Student: The target is a 50S ribosomal protein L7Ae-like protein from Bacillota, with this sequence: MPERLHTDRKLIGTKQVLKALKAGQVAAVYVADDAAPMLREPLVEQCRDAGVEVIPVATMKELGKLCQIHVGAACAALLR

The starting binder is a nanobody: QVQLQESGGGLVQAGGSLRLSCAASGNISSSDAMGWYRQAPGKERELVAGILILGPLYYADSVKGRFTISRDNAKNTVYLQMNSLKPEDTAVYYCAVEKVNPYTGTVEYSYWGQGTQVTVSS

How does it sit on the target?

Tutor: All structures and binding changes here are computed by a model, not measured. Residues are numbered sequentially along each chain, not by an antibody scheme.

The binder's Ala33 in CDR1, Glu98 in CDR3 and framework Tyr37 and Leu47 gather around the target's Met38. In CDR2, Leu52 and Tyr58 lie against the target's Leu39, Glu41 and Pro42, while Pro56 meets its Leu18. CDR3 also reaches the target's Leu39, Met60, Ala73 and Ala74. Binder Ser30 hydrogen-bonds to target Lys15, and binder Lys64 forms a salt bridge with target Glu45.

Student: What happens with G35W+L52Y+Y58F?

Tutor: Predicted binding is reduced, so the starting design remains the incumbent, our best so far. The binder's Gly35 lies just beside target Met38, and tryptophan may not fit there. Position 52 also grows, and Tyr58 loses its hydroxyl. With no reliable pose for this variant, the cause stays open.

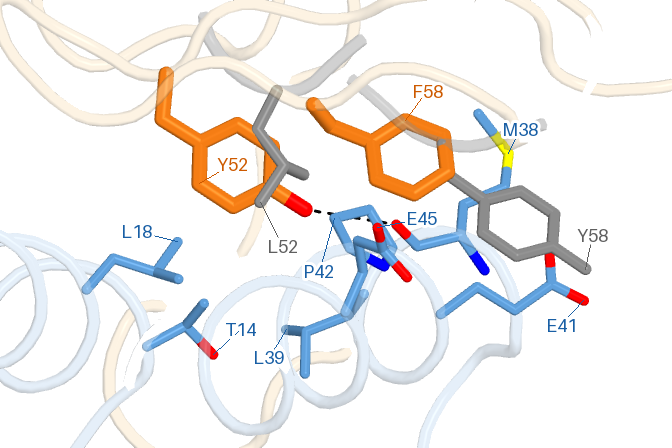
L52Y and Y58F near target Leu39, Glu41 and Pro42, with old side chains gray, new ones orange and target residues blue. Only one of the repeated predictions is pictured each time, with dashes for its possible hydrogen bonds; the discussion ignores those that don't recur across predictions.

Student: And G35T+Y58T+Y103I?

Tutor: This variant is less likely to bind, by the model, and cannot be placed with confidence. It adds a branched side chain beside target Met38 and removes two aromatic rings, one covering target Glu41 and Pro42, the other, in CDR3, grazing Ile12 and Gly13.

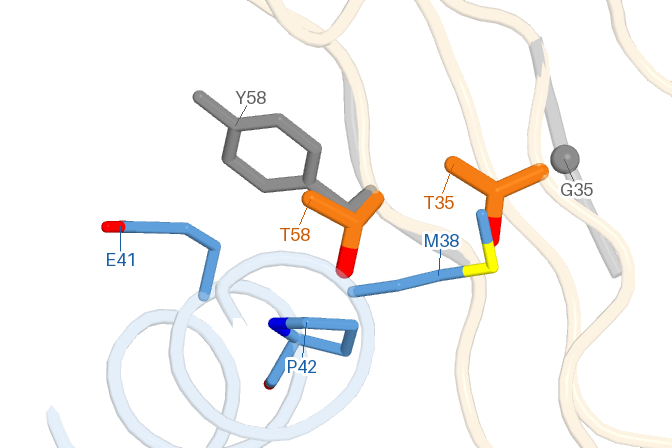
Y58T and G35T, laid onto the earlier pose, with target Met38, Glu41 and Pro42.

Student: What about P56L alone?

Tutor: Predicted binding is greatly improved, and this becomes the incumbent. Leucine keeps proline's contact with target Leu18 and also reaches Gln46. Elsewhere, the binder's Tyr37 gains contact with target Pro37 and a hydrogen bond to the Met38 backbone, and its Leu52 meets Met38. A longer hydrophobic side chain on a freer backbone probably helps the whole face settle.

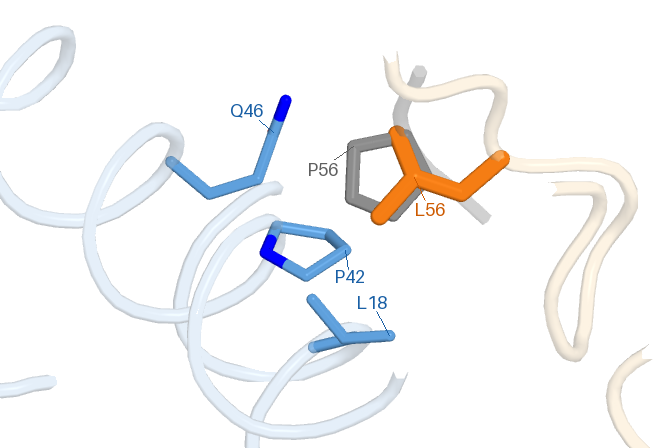
P56L with target Leu18, Pro42 and Gln46.

Student: How does Y58G fare?

Tutor: It is far less likely to bind, by the model. The tyrosine spans target Glu41, Pro42 and Glu45, whereas glycine only brushes Pro42. The new contacts of binder Tyr37 and Leu52 vanish too, suggesting that the ring both covers this helix and steadies its neighbors.

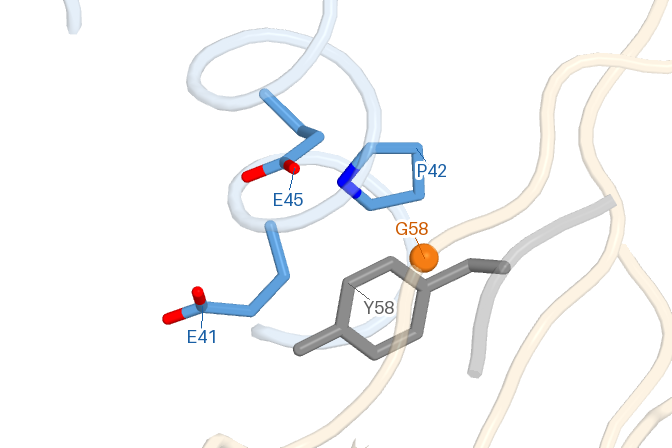
Y58G with target Glu41, Pro42 and Glu45.

Student: What does Y58A+A96V+Y103F do?

Tutor: Predicted binding is sharply reduced. Alanine still touches target Glu41 and Pro42 but falls short of Glu45, and binder Tyr37 again loses its hydrogen bond. In CDR3, Val96 and Phe103 stay as marginal as the residues they replace, so the missing ring at 58 is the likeliest cause.

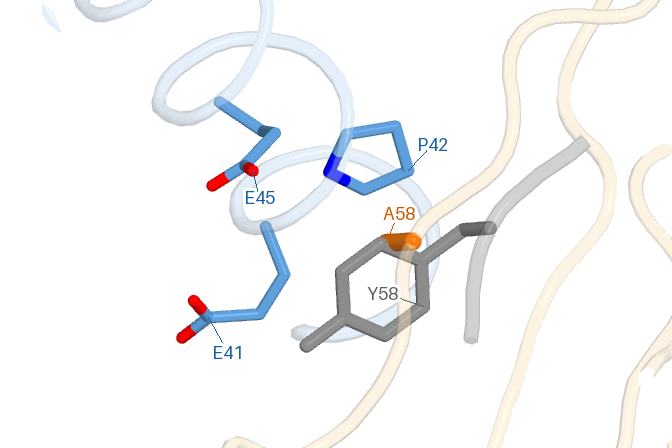
Y58A with target Glu41, Pro42 and Glu45.

Student: And I53A+P102G+V107T?

Tutor: The model makes this one more likely to bind, and all three mutations carry forward. In CDR2, Ala53 keeps isoleucine's contact with target Lys15. In CDR3, Gly102 comes within reach of target Gln16, while Thr107 gives up most of valine's contact with Leu39. The binder's Ser30 regains its hydrogen bond to Lys15, which had lapsed, and its Leu54 settles against target Leu18. Less bulk at 53 may allow this, though no mutation is isolated.

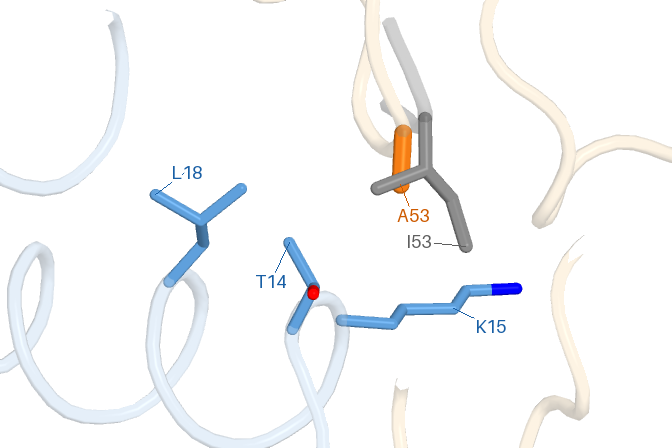
I53A with target Thr14, Lys15 and Leu18.

Student: What comes of E98V+V100I+N101D?

Tutor: Predicted binding is essentially unchanged, so the incumbent stays. Val98 keeps glutamate's contacts with target Ala36 and Met38 and adds Leu39. Ile100 meets Leu39 as valine does, and position 101 makes no lasting contact either way. Losing the binder's Ser30 hydrogen bond and its Thr106 contact with target Ala73 may offset any gain.

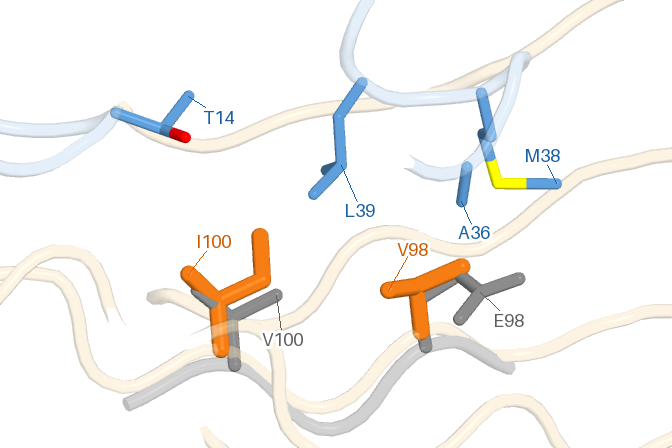
E98V and V100I with target Ala36, Met38 and Leu39.

Student: How about A33W+M34I+T106H?

Tutor: Predicted binding is much reduced. Trp33 adds target Leu39 to alanine's Met38 contact, while position 34 stays peripheral. His106 keeps target Met60 but loses Gly72 and Ala73. The pose shifts, perhaps to accommodate the larger rings. Binder Gly102 gains hydrogen bonds to target Thr14, but those from binder Ser30 and Tyr37 are lost.

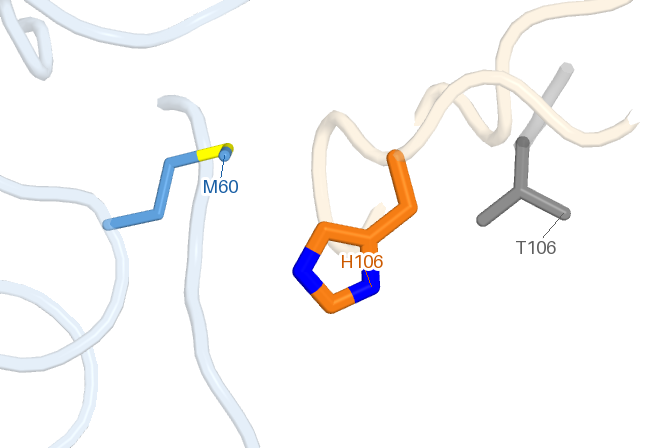
T106H with target Met60, the old binder laid onto the new pose.

Student: And Y58K+V100R+T104S?

Tutor: By the model, it is much less likely to bind, and no dependable pose emerges. Lysine might seem suited to target Glu41 and Glu45, but it replaces the binder's broad ring. Arginine brings charge to where valine meets hydrophobic target Leu39, and serine trims a loosely touching CDR3 residue. Their effects cannot be separated.

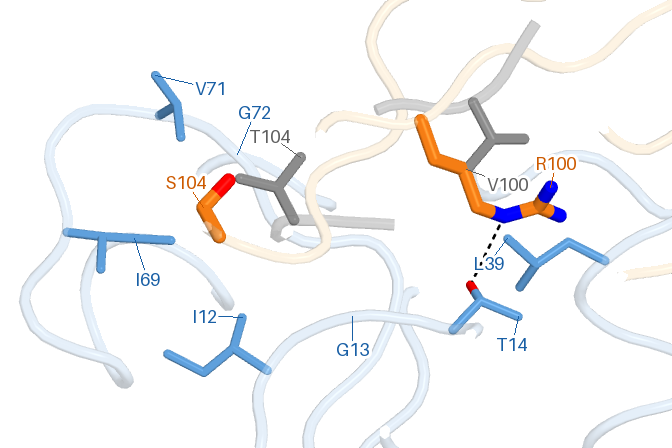
T104S and V100R with target residues including Ile12, Gly13, Leu39 and Val71.

Student: What about G55D+E98V+N101D?

Tutor: Predicted binding is improved, making this the incumbent. Val98 again adds target Leu39 to Ala36 and Met38, a nonpolar patch that plausibly prefers valine to glutamate. The binder's Glu108 now hydrogen-bonds to the target's Ala36 backbone and rests against Met60. Positions 55 and 101 make no persistent contact before or after. E98V+N101D brought no gain alongside V100I, so adding Asp55 or keeping Val100 seems to matter, though the contacts don't show how.

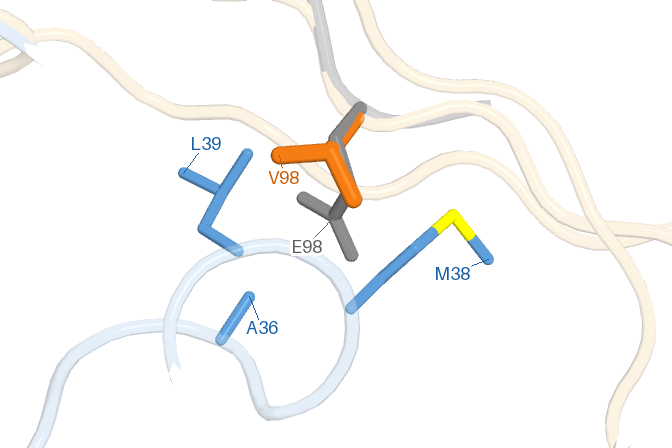
E98V with target Ala36, Met38 and Leu39.

Student: What does L52F+L54I+T106K give?

Tutor: A large reduction in predicted binding. Phe52 extends from target Pro42 to Thr14, Leu18 and Leu39, and binder Asp55 gains a salt bridge with target Lys22. But Ile54 loses leucine's contacts with target Lys15, Leu18 and Lys19, and binder Ser30 and Ala53 let go of Lys15. Position 106 stays marginal. The new contacts apparently cannot repay the loss along that helix.

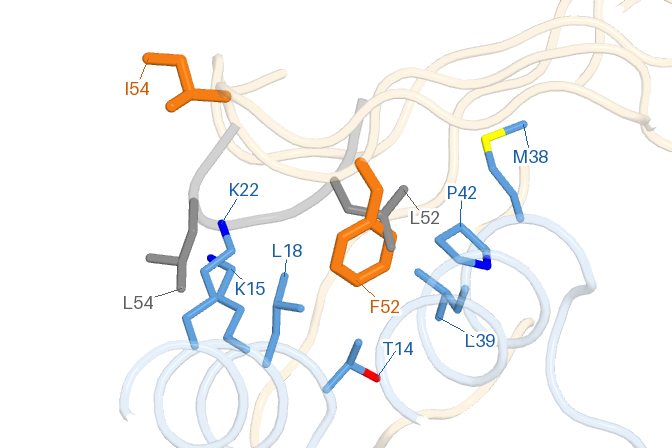
L52F and L54I with target residues including Lys15, Leu18, Leu39 and Pro42.

Student: And L54V by itself?

Tutor: It is less likely to bind, by the model. Valine also loses target Lys15, Leu18 and Lys19, and again binder Ser30 and Ala53 release Lys15. Valine and isoleucine both branch next to the backbone, so leucine's shape probably fits better against Leu18 and the lysines' hydrocarbon stems.

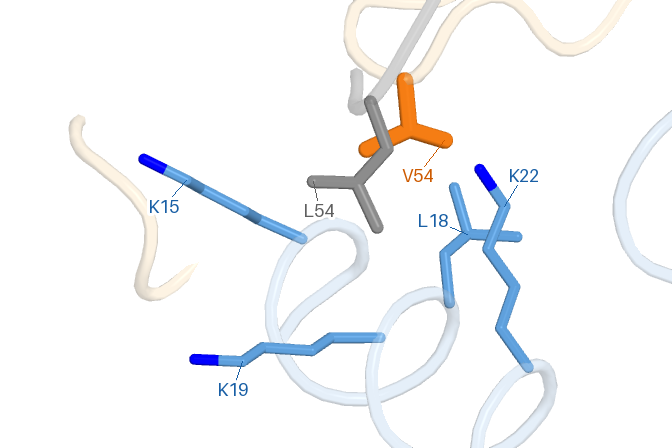
L54V with target Lys15, Leu18, Lys19 and Lys22.

Student: How does S30A+G35T+Y103M turn out?

Tutor: Predicted binding is strongly reduced, and the pose is too uncertain to read. Alanine lacks the hydroxyl that bonds to target Lys15, and threonine may crowd target Met38. Methionine replaces a ring that only skims target Ile12, Gly13 and Gln16.

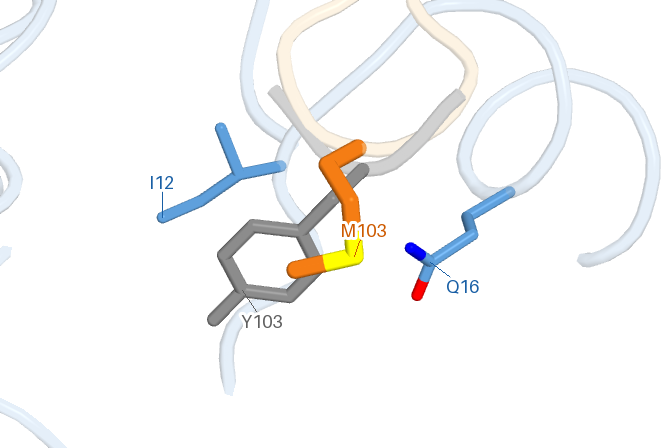
Y103M with target Ile12 and Gln16.

Student: What about A53L+Y59R+G105A?

Tutor: The model rates it far less likely to bind. Leu53 touches target Leu18 as well as Lys15, but binder Ser30 and Leu54 lose Lys15, as though the extra bulk displaces them. Arg59 in CDR2 newly grazes target Glu45, and Ala105 in CDR3 swaps a faint contact with Gly13 for faint ones with Thr14 and Ala74.

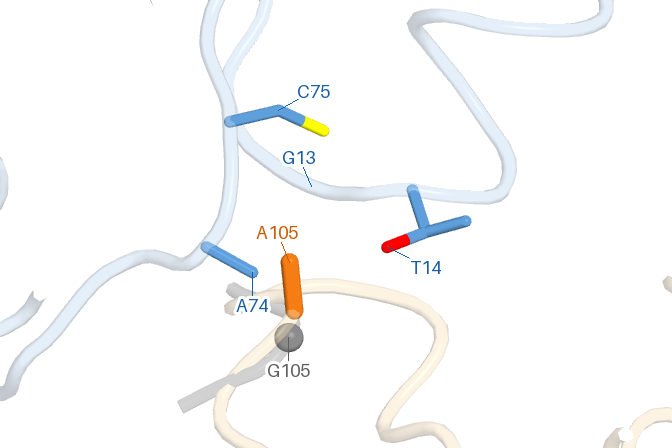
G105A with target Gly13, Thr14, Ala74 and Cys75.

Student: And L54K+T104N+E108M?

Tutor: Here predicted binding is heavily reduced. Asn104 gains a hydrogen bond to target Gln16. Met108 adds packing on target Ala35 and Ala36 but gives up glutamate's backbone hydrogen bond. Lys54 loses all of leucine's contacts, possibly repelled by the target's lysines, and the hydrogen bonds of binder Ser30 and Tyr37 disappear.

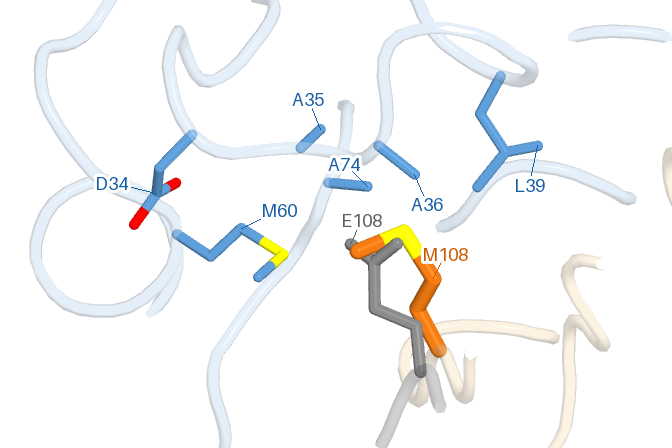
E108M with target residues including Ala35, Ala36, Leu39 and Met60.

Student: What happens with S30L+G35V+S110H?

Tutor: This is far less likely to bind, by the model, which finds no convincing pose. Leucine cannot make serine's hydrogen bond to target Lys15, and histidine enlarges a CDR3 residue that brushes target Ala36. Valine adds bulk beside target Met38. Every variant replacing binder Gly35 has lacked a reliable pose, hinting that this space is needed.

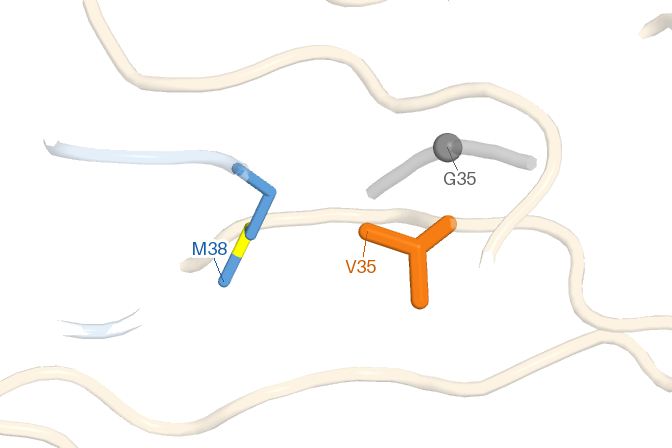
G35V with target Met38.

Student: How about S30N+A33S+A53S?

Tutor: These reduce predicted binding. Ser33 keeps alanine's contact with target Met38, but Asn30 loses the hydrogen bond to target Lys15. Ser53 only grazes that lysine, and binder Leu54 loses it. Polarity alone seems insufficient at 30, and alanine may suit the lysine's stem better at 53.

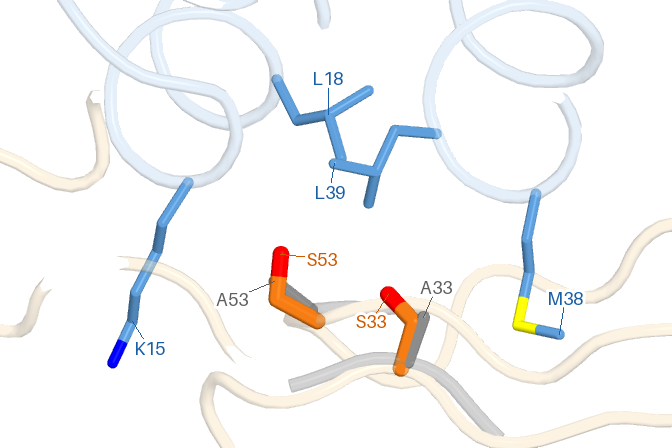
A33S and A53S with target Lys15, Leu18, Met38 and Leu39.

Student: And T104I?

Tutor: Predicted binding is about the same, and the incumbent stays. Threonine skims target Ile12 and Gly13, and isoleucine skims Ile12 and Gln16, so there is probably little surface to exploit. Binder Glu108 gains packing on target Ala35 and Ala36, while binder Leu54 loses Lys15.

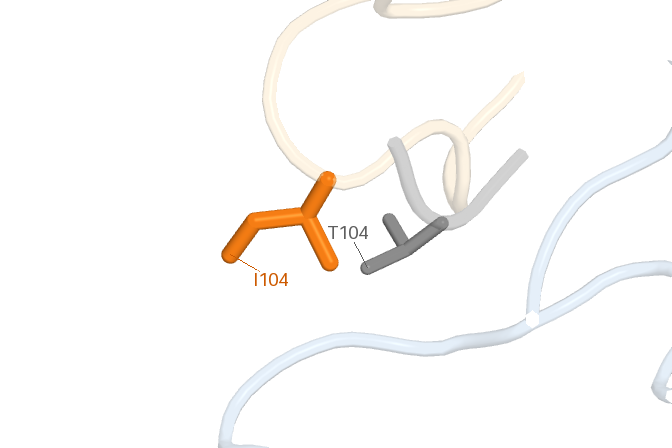
T104I, with the old binder laid onto the new pose and no target residue close enough to draw.

Student: What does A53V+Y58F+V98L do?

Tutor: It makes binding less likely, by the model. Each replacement keeps its target partners: Lys15 for Val53, Glu41, Pro42 and Glu45 for Phe58, and Ala36, Met38 and Leu39 for Leu98. Yet binder Ser30 and Leu54 lose Lys15, despite a new backbone hydrogen bond between binder Thr104 and target Gly13. Crowding at 53 could explain this, though the other mutations may contribute.

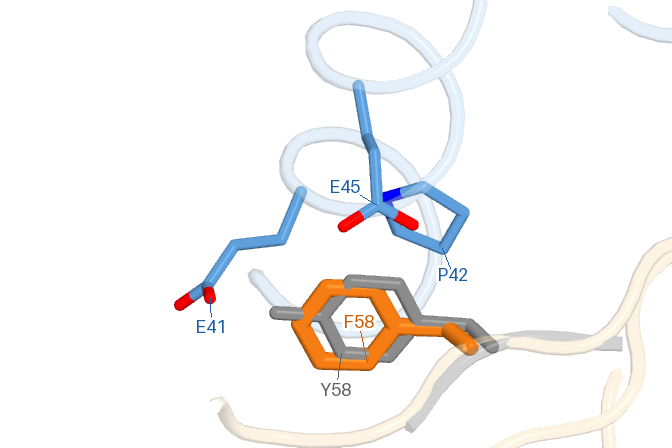
Y58F with target Glu41, Pro42 and Glu45.

Student: Which design is best overall?

Tutor: The one carrying I53A+G55D+P56L+E98V+N101D+P102G+V107T. Its predicted binding is greatly improved over the start, and its modelled interface is confident. Its sequence is: QVQLQESGGGLVQAGGSLRLSCAASGNISSSDAMGWYRQAPGKERELVAGILALDLLYYADSVKGRFTISRDNAKNTVYLQMNSLKPEDTAVYYCAVVKVDGYTGTTEYSYWGQGTQVTVSS

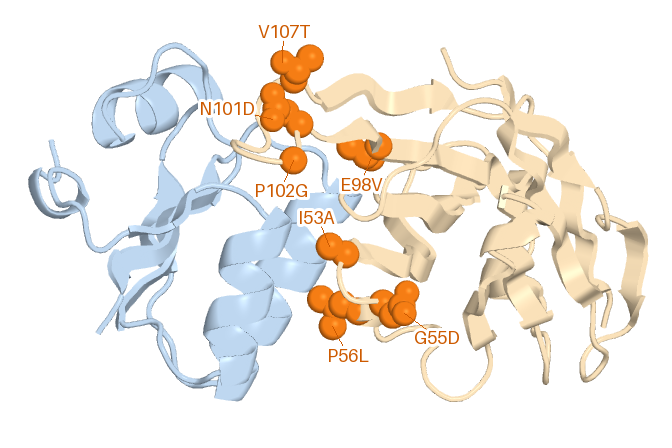
The final complex, target pale blue and binder pale orange, with side chains that differ from the start as orange spheres.

Student: So what does this target want from a binder?

Tutor: The predictions favor close-fitting cover over two helical patches. On the target's Lys15, Leu18 and Lys19, they favor leucines at binder positions 54 and 56, with Ala53 and a hydrogen-bonding Ser30 beside them. On the stretch from target Met38 to Glu45, they favor tyrosine at binder 58, compact nonpolar residues at 33, 98 and 100, and apparently glycine at 35. The binder's Tyr37 and Glu108 add hydrogen bonds to the target backbone, and its Lys64 pairs with Glu45.

The clearest evidence is for Leu54, Leu56 and Tyr58, each changed on its own, while the other preferences are inferred from combinations. Position 104 accepts threonine or isoleucine. The predictions argue against removing the ring at 58 or shortening Leu54, and more tentatively against bulk at 33, 35 or 53, charge at 54 or 100, and new contacts that cost the hold on the target's Lys15 and Met38.